User: The target is a bacterial dinitrogenase iron-molybdenum cofactor biosynthesis domain-containing protein.

Target sequence: MLIACATDNGTEFCIRHFGDAIYYDIYEIDSNSIVFINRIENTTEEEKKHADPNKAKGILSILKKENINIAITKVFGPNIKRISKKLLPVISENILIEESLNELQKNYDLLLNILSKSNHSYFDLLSNKEVILNE

Starting minibinder: MPDLSPEDREIERIMAYVVRRGRAAAKRIRALRKRGDLGRAREVADEFSRFANRSLSRANEVFRRGVARQQ

The predicted pose of the binder on its target:
Amino acid sequence: MLIACATDNGTEFCIRHFGDAIYYDIYEIDSNSIVFINRIENTTEEEKKHADPNKAKGILSILKKENINIAITKVFGPNIKRISKKLLPVISENILIEESLNELQKNYDLLLNILSKSNHSYFDLLSNKEVILNE
Amino acid sequence: MPDLSPEDREIERIMAYVVRRGRAAAKRIRALRKRGDLGRAREVADEFSRFANRSLSRANEVFRRGVARQQ
């Protein structure tokens, strides 16, 4: 299970919307391990406003080509519905990446089931539940 | 030009304030590091991190309220 963490520093999630991060740190998670795989730099032009659909579309295409199915950050912004059509957004309660990935790992079997269904949803680490997003 | 919901507008307001405070914190951290006061620079960074985490959690409470309203 490959997971993209939106970050500016590798230790905390970015404080901006998912599409505005400097880096996307890729981790592989299974029930027994969490392994850093690679860092993807956000090379898109600076966004003039938050939730610019063109900026989010660029990074989502890259993540999808790399077979990344889950994106995690603190706040996704208004583009979360567009993001949920391509991958599973996970809202973290904790700004610390390591602690949030440990919490996400506890839900490994549930996450596999969610991904097999391809719902338009997000996973909320506050409640450890899938939340359906309406059109 | 989609109009933002009331929840989306509040989320954007919260995030804009966090970014502004982050810029101020970064400026102070750089000044402290230049003076060699690494202990105080770390304290300023940790304080901002706690503030940012609380504020973004508030933004997510607003987001969840918006999702529930649309259900």

Reply: All structures and binding outcomes here are computed, and would need experiments to confirm them.

User: Leu56→Val in the binder: keep or toss, binding-wise?

Reply: Toss; predicted binding worsens, so the starting design remains the baseline. On helix 2, both side chains rest against target Ile15, Lys74 and Val75, but the shorter valine may fill that space less well. Elsewhere, the binder gains contact with target Pro78 but loses contacts with target Glu12, Ile15 and Ile95.

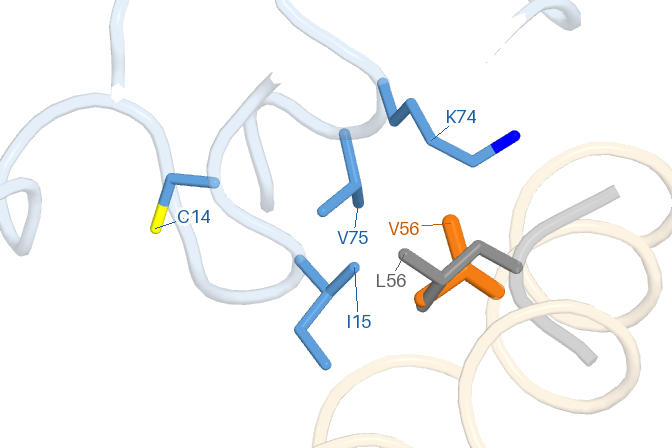
Leu56→Val, with the old side chain gray, the new one orange, and target Cys14, Ile15, Lys74 and Val75 blue. Only one of the repeated predictions is pictured each time, with dashes for its possible hydrogen bonds; the discussion ignores those that don't recur across predictions.

User: Is the Glu43→Gln + Asn53→Gln variant worse at binding than the baseline?

Reply: Yes, it is predicted to be worse. Both sit on helix 2, where position 43 has no lasting target contact either way. Gln53 still touches target Ile95 but loses asparagine's hydrogen bond to target Lys74, which makes it the likelier cause.

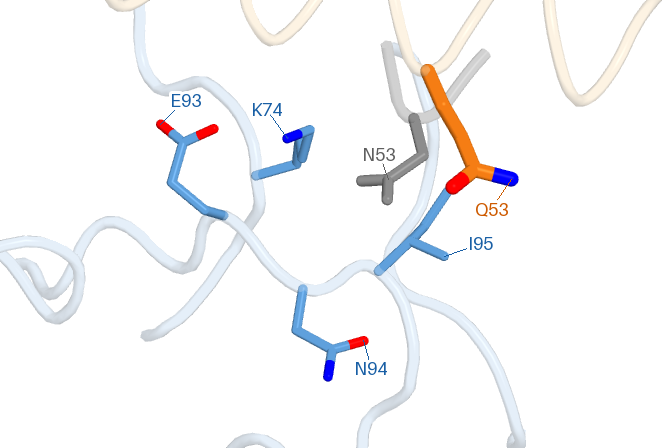
Asn53→Gln beside target Lys74, Glu93, Asn94 and Ile95.

User: Determine whether binding rises after Phe63→Tyr.

Reply: No, predicted binding falls sharply. Phe63, on helix 2, nestles against target Ile80, Ile91 and Tyr122, whereas the variant cannot be placed reliably. The added hydroxyl may be costly to bury in this largely nonpolar patch.

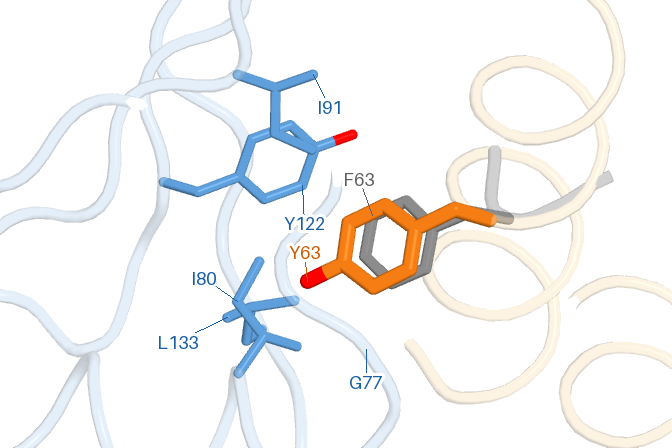
Phe63→Tyr overlaid on the baseline pose, with target Ile80, Ile91 and Tyr122.

User: I'm curious whether Met15→Phe + Phe63→Leu holds the target more firmly than the baseline does.

Reply: No, far less firmly in the prediction. On helix 1, Phe15 keeps methionine's contacts with target His17 and Val75 but loses Arg16. Leu63 retains only target Tyr122, suggesting it is too small to span the patch. Other contacts shift too, and either substitution could be responsible.

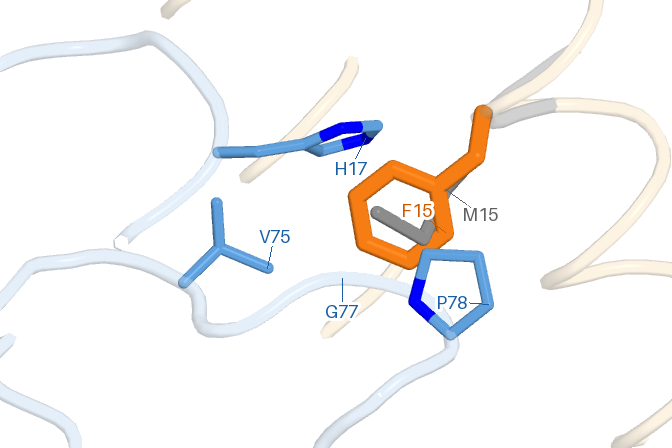
Met15→Phe near target His17, Val75 and Pro78, with the old binder overlaid on the new pose.

User: Weaker or stronger: the binder with Ala52→Met + Leu56→Phe?

Reply: Much weaker, as modelled. On helix 2, Ala52 grazes target Ile15, and Leu56 already lies against target Ile15, Lys74 and Val75. Enlarging both may overcrowd this spot, though there is no dependable structure of the variant complex to show it.

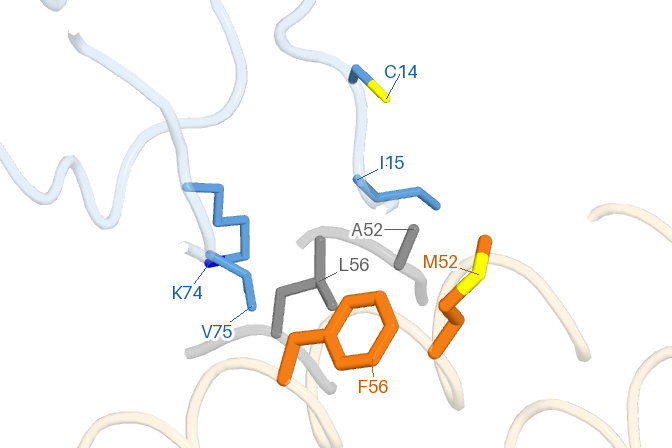
Ala52→Met + Leu56→Phe beside target Ile15, Lys74 and Val75.

User: Consider Glu12→Asp + Arg64→Pro. Does it raise, lower, or preserve binding?

Reply: It greatly lowers predicted binding. In the baseline, binder Glu12 on helix 1 hydrogen-bonds to target His17, while Arg64 forms salt bridges with target Glu93 and Asp124. The variant's placement is uncertain, but proline removes the positive charge and probably distorts helix 2, and aspartate has less reach than glutamate.

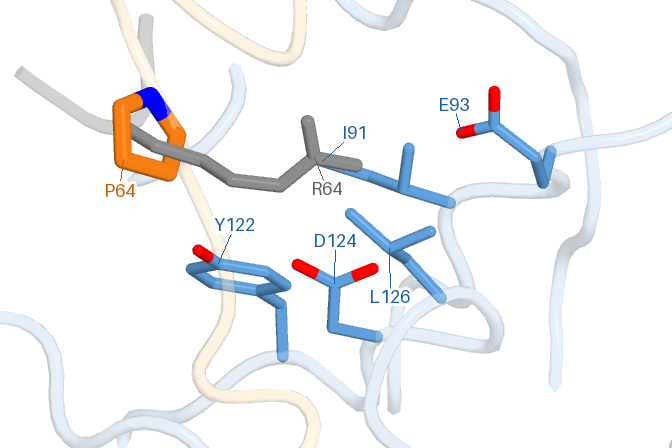
Arg64→Pro overlaid on the baseline pose, with target Glu93, Asp124 and Leu126.

User: Asp8→Tyr + Ala52→Leu: keep or toss?

Reply: Toss; computed binding worsens greatly. Asp8 on helix 1 just brushes target Pro78, as Ala52 does target Ile15, and the bulkier pair yields no trustworthy arrangement. Both rounds enlarging Ala52 fare badly, hinting at limited room, though neither isolates it.

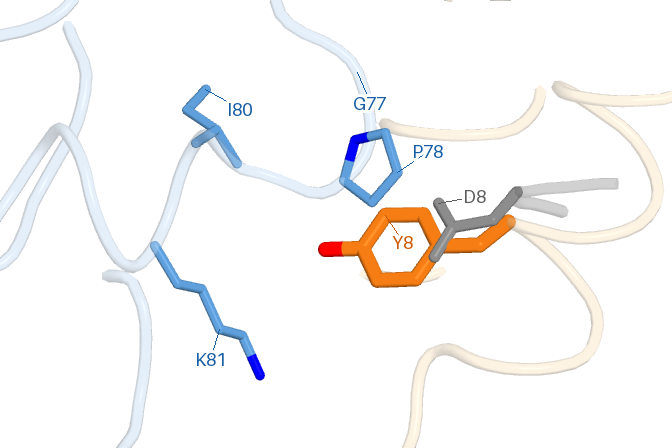
Asp8→Tyr near target Gly77, Pro78, Ile80 and Lys81.

User: Does Phe48→Tyr + Ala59→Leu bind worse than the baseline?

Reply: Yes, far worse, by prediction. On helix 2, Phe48 leans on target Ile15 and Ala59 lightly touches target Val75. The new contacts are unresolved; a hydroxyl beside a nonpolar surface or crowding at position 59 could be responsible.

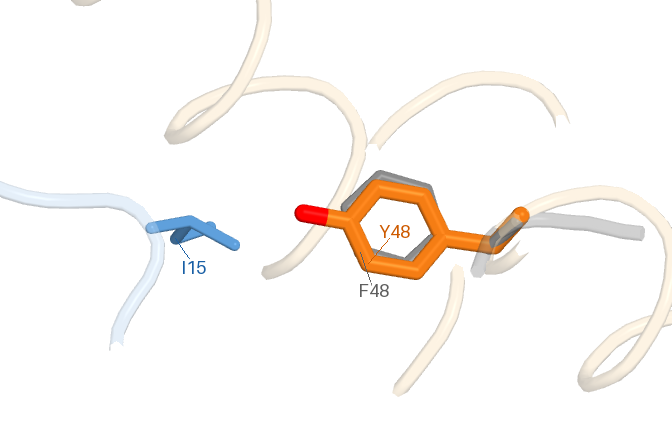
Phe48→Tyr overlaid on the baseline pose, with target Ile15.

User: Determine whether binding rises after Ser49→Asn + Asn60→Met.

Reply: No, it is expected to fall steeply. These helix 2 residues make hydrogen bonds, Ser49 to target Glu12 and Asn60 to the backbone of target Lys74. The variant has no reliable fit, perhaps because methionine's side chain cannot replace that backbone bond.

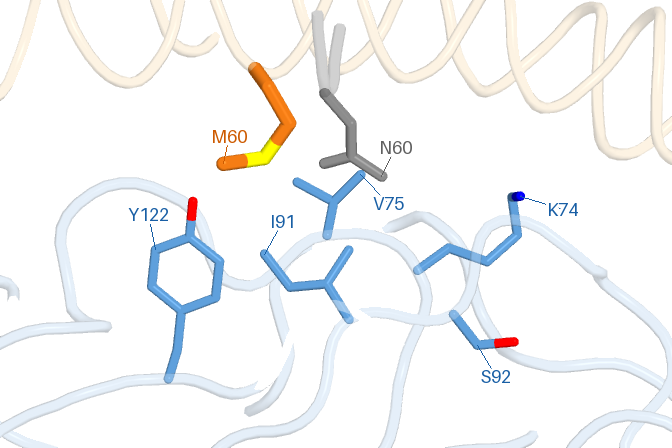
Asn60→Met among target Lys74, Val75, Ile91 and Ser92.

User: I'd like to know whether Gly22→Ser leaves the target bound more firmly.

Reply: Yes, more firmly in the prediction, and this becomes the baseline. Gly22 on helix 1 makes no persistent target contact, while serine just reaches target Ile15. So light a touch hardly explains the gain; replacing a flexible glycine may also steady the helix.

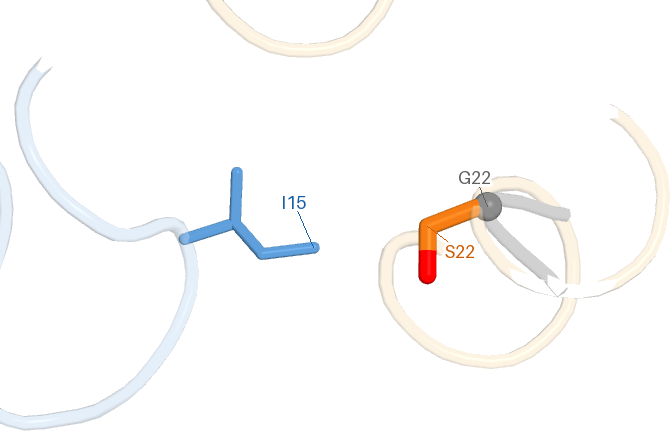
Gly22→Ser beside target Ile15.

User: Weaker or stronger: the new baseline with Val67→Ala?

Reply: Weaker, as computed, so valine stays. Val67 on helix 2 skims target Tyr122, Val131 and Leu133, and alanine loses those contacts. Even light nonpolar coverage seems useful here.

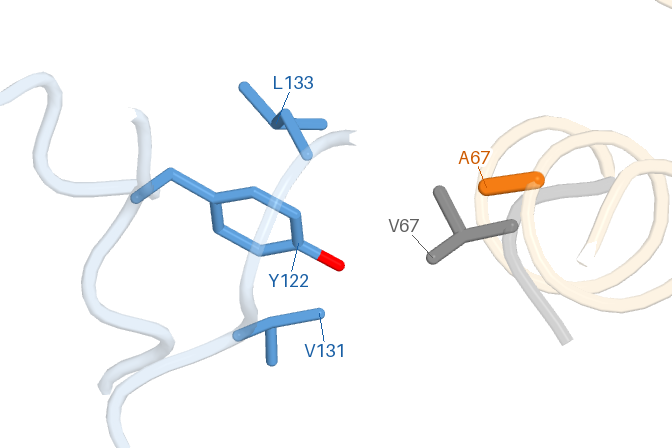
Val67→Ala near target Tyr122, Val131 and Leu133.

User: Consider Val18→Ile. Does it raise, lower, or preserve binding?

Reply: It lowers predicted binding. Either helix 1 side chain sits against target Ile15. Binder Val19 gains contact with target Arg16, while Asn53 loses a hydrogen bond that the current baseline makes to the backbone of target Ile95. The extra bulk may nudge the binder out of position.

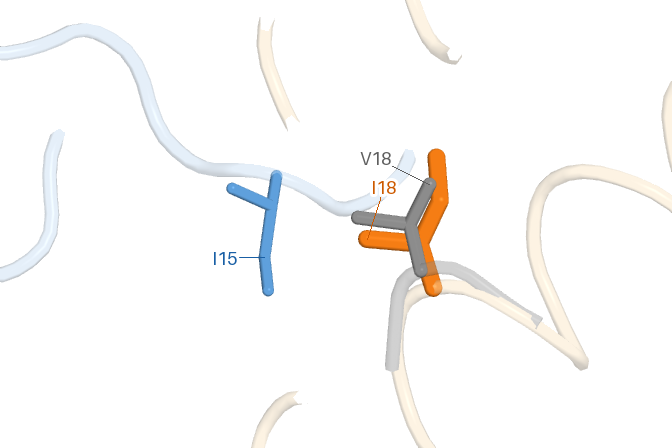
Val18→Ile beside target Ile15.

User: Asn53→Trp + Ala59→Arg: keep or toss?

Reply: Toss; modelled binding is far worse. Asn53 hydrogen-bonds to target Lys74 and the Ile95 backbone, a pairing tryptophan is unlikely to reproduce. Arginine brings bulk and charge to where Ala59 grazes the nonpolar target Val75. Either could hurt, but the variant's contacts cannot be assigned.

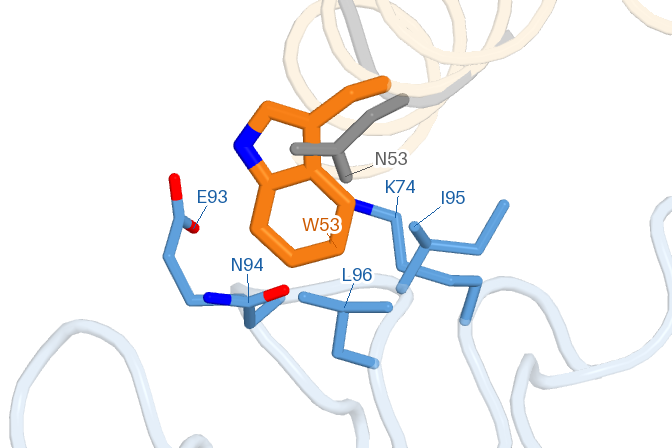
Asn53→Trp overlaid on the baseline pose, with target Lys74, Asn94 and Ile95.

User: Is the Ser57→Asn + Gln70→Glu variant worse at binding than the baseline?

Reply: No, it is predicted to be better, and both helix 2 substitutions join Ser22 in the baseline. Where Ser57 hydrogen-bonds only to target Lys74, Asn57 also engages the side chain and backbone of target Glu93. Glu70 keeps its backbone hydrogen bond to target Asn134, and its negative charge adds a salt bridge with target Lys81. Either or both may supply the gain.

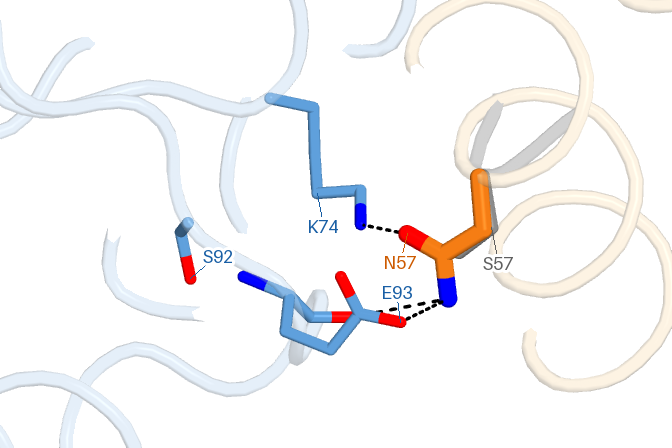
Ser57→Asn beside target Lys74, Ser92 and Glu93.

User: Determine whether binding rises after Val19→Ala + Asn57→Ser.

Reply: No, computed binding falls. On helix 1, Ala19 loses valine's faint contacts with target Ile15 and Arg16. Ser57 bonds to target Lys74 and Glu93 but gives up asparagine's packing and backbone bond at Glu93. Binder Asn53 also loses its bond to the target Ile95 backbone. The substitutions' effects cannot be separated.

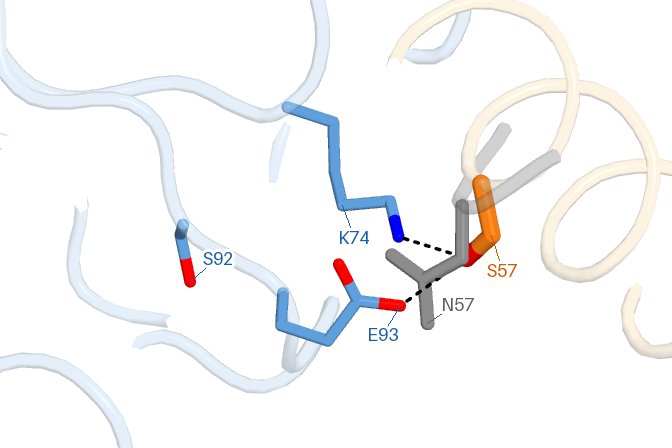
Asn57→Ser beside target Lys74, Ser92 and Glu93.

User: I'm curious whether Asn57→Lys + Arg64→Glu grips the target more firmly than the baseline.

Reply: No, the predicted grip is far weaker. Glu64 puts a negative charge where arginine pairs with target Glu93 and Asp124, probably causing repulsion. Lys57 may disrupt asparagine's hydrogen bonds and repel target Lys74. No clear bound arrangement emerges to check either idea.

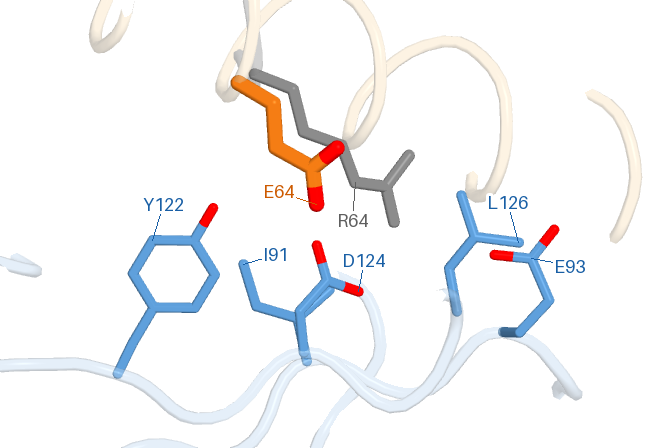
Arg64→Glu overlaid on the baseline pose, with target Glu93, Asp124 and Leu126.

User: Weaker or stronger: the binder with Glu12→His + Asn60→Glu?

Reply: Much weaker, by prediction. In the baseline, binder Glu12 bonds to target His17, while Asn60 bonds to the target Lys74 backbone and touches target Ile91. The new contacts are uncertain, but glutamate lacks asparagine's hydrogen-bond donor, and histidine may pair less well with His17.

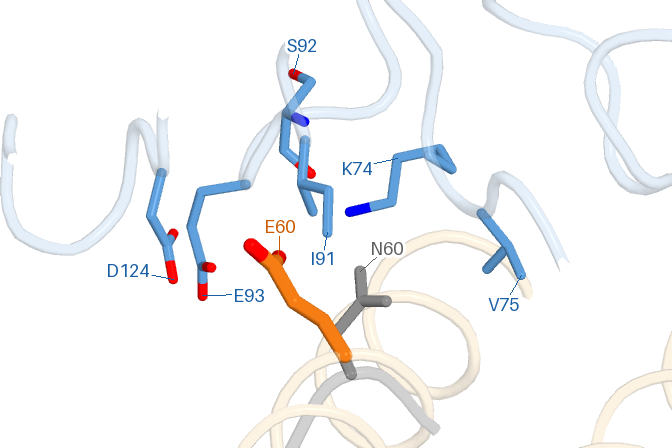
Asn60→Glu overlaid on the baseline pose, with target Lys74, Ile91, Glu93 and Asp124.

User: Which design is best overall?

Reply: The one carrying Gly22→Ser + Ser57→Asn + Gln70→Glu. It is predicted to bind far better than the start, with a confidently modelled interface.

Final sequence: MPDLSPEDREIERIMAYVVRRSRAAAKRIRALRKRGDLGRAREVADEFSRFANRSLNRANEVFRRGVAREQ

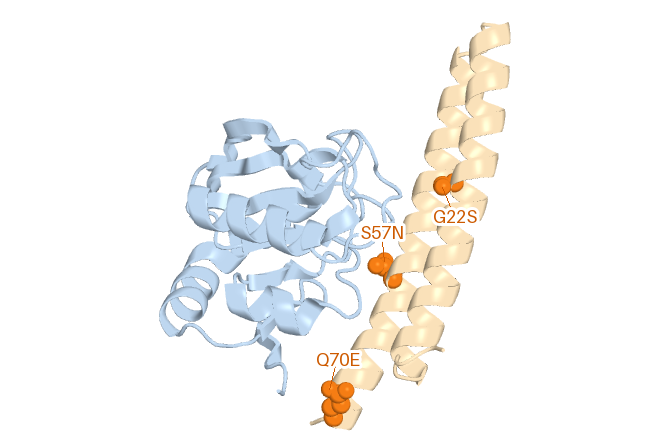
The final complex, with the target pale blue, the binder pale orange, and the side chains of binder Ser22, Asn57 and Glu70 as orange spheres.

User: What does this target want from a binder?

Reply: The predictions favor closely fitted nonpolar side chains: binder Met15, Val18 and Leu56 over the surface around target Ile15 and Val75, and Phe63 against target Ile80, Ile91 and Tyr122. At lightly touching positions, they prefer valine to alanine at 67 and serine to glycine at 22.

They also favor short amides along helix 2, where Asn53, Asn57 and Asn60 form a hydrogen-bond network with target Lys74, Glu93 and Ile95. Binder Glu12 and Ser49 add bonds to target His17 and Glu12, respectively. Charges are best matched, with positive Arg64 facing target Glu93 and Asp124, and negative Glu70 facing target Lys81.

The predictions argue against even modest swaps in the binder's nonpolar contacts: tyrosine at 63, valine at 56 or isoleucine at 18. Bulk at 52 or 59, replacing those asparagines, and proline or an acid at 64 also look unfavorable, although that evidence comes only from paired substitutions.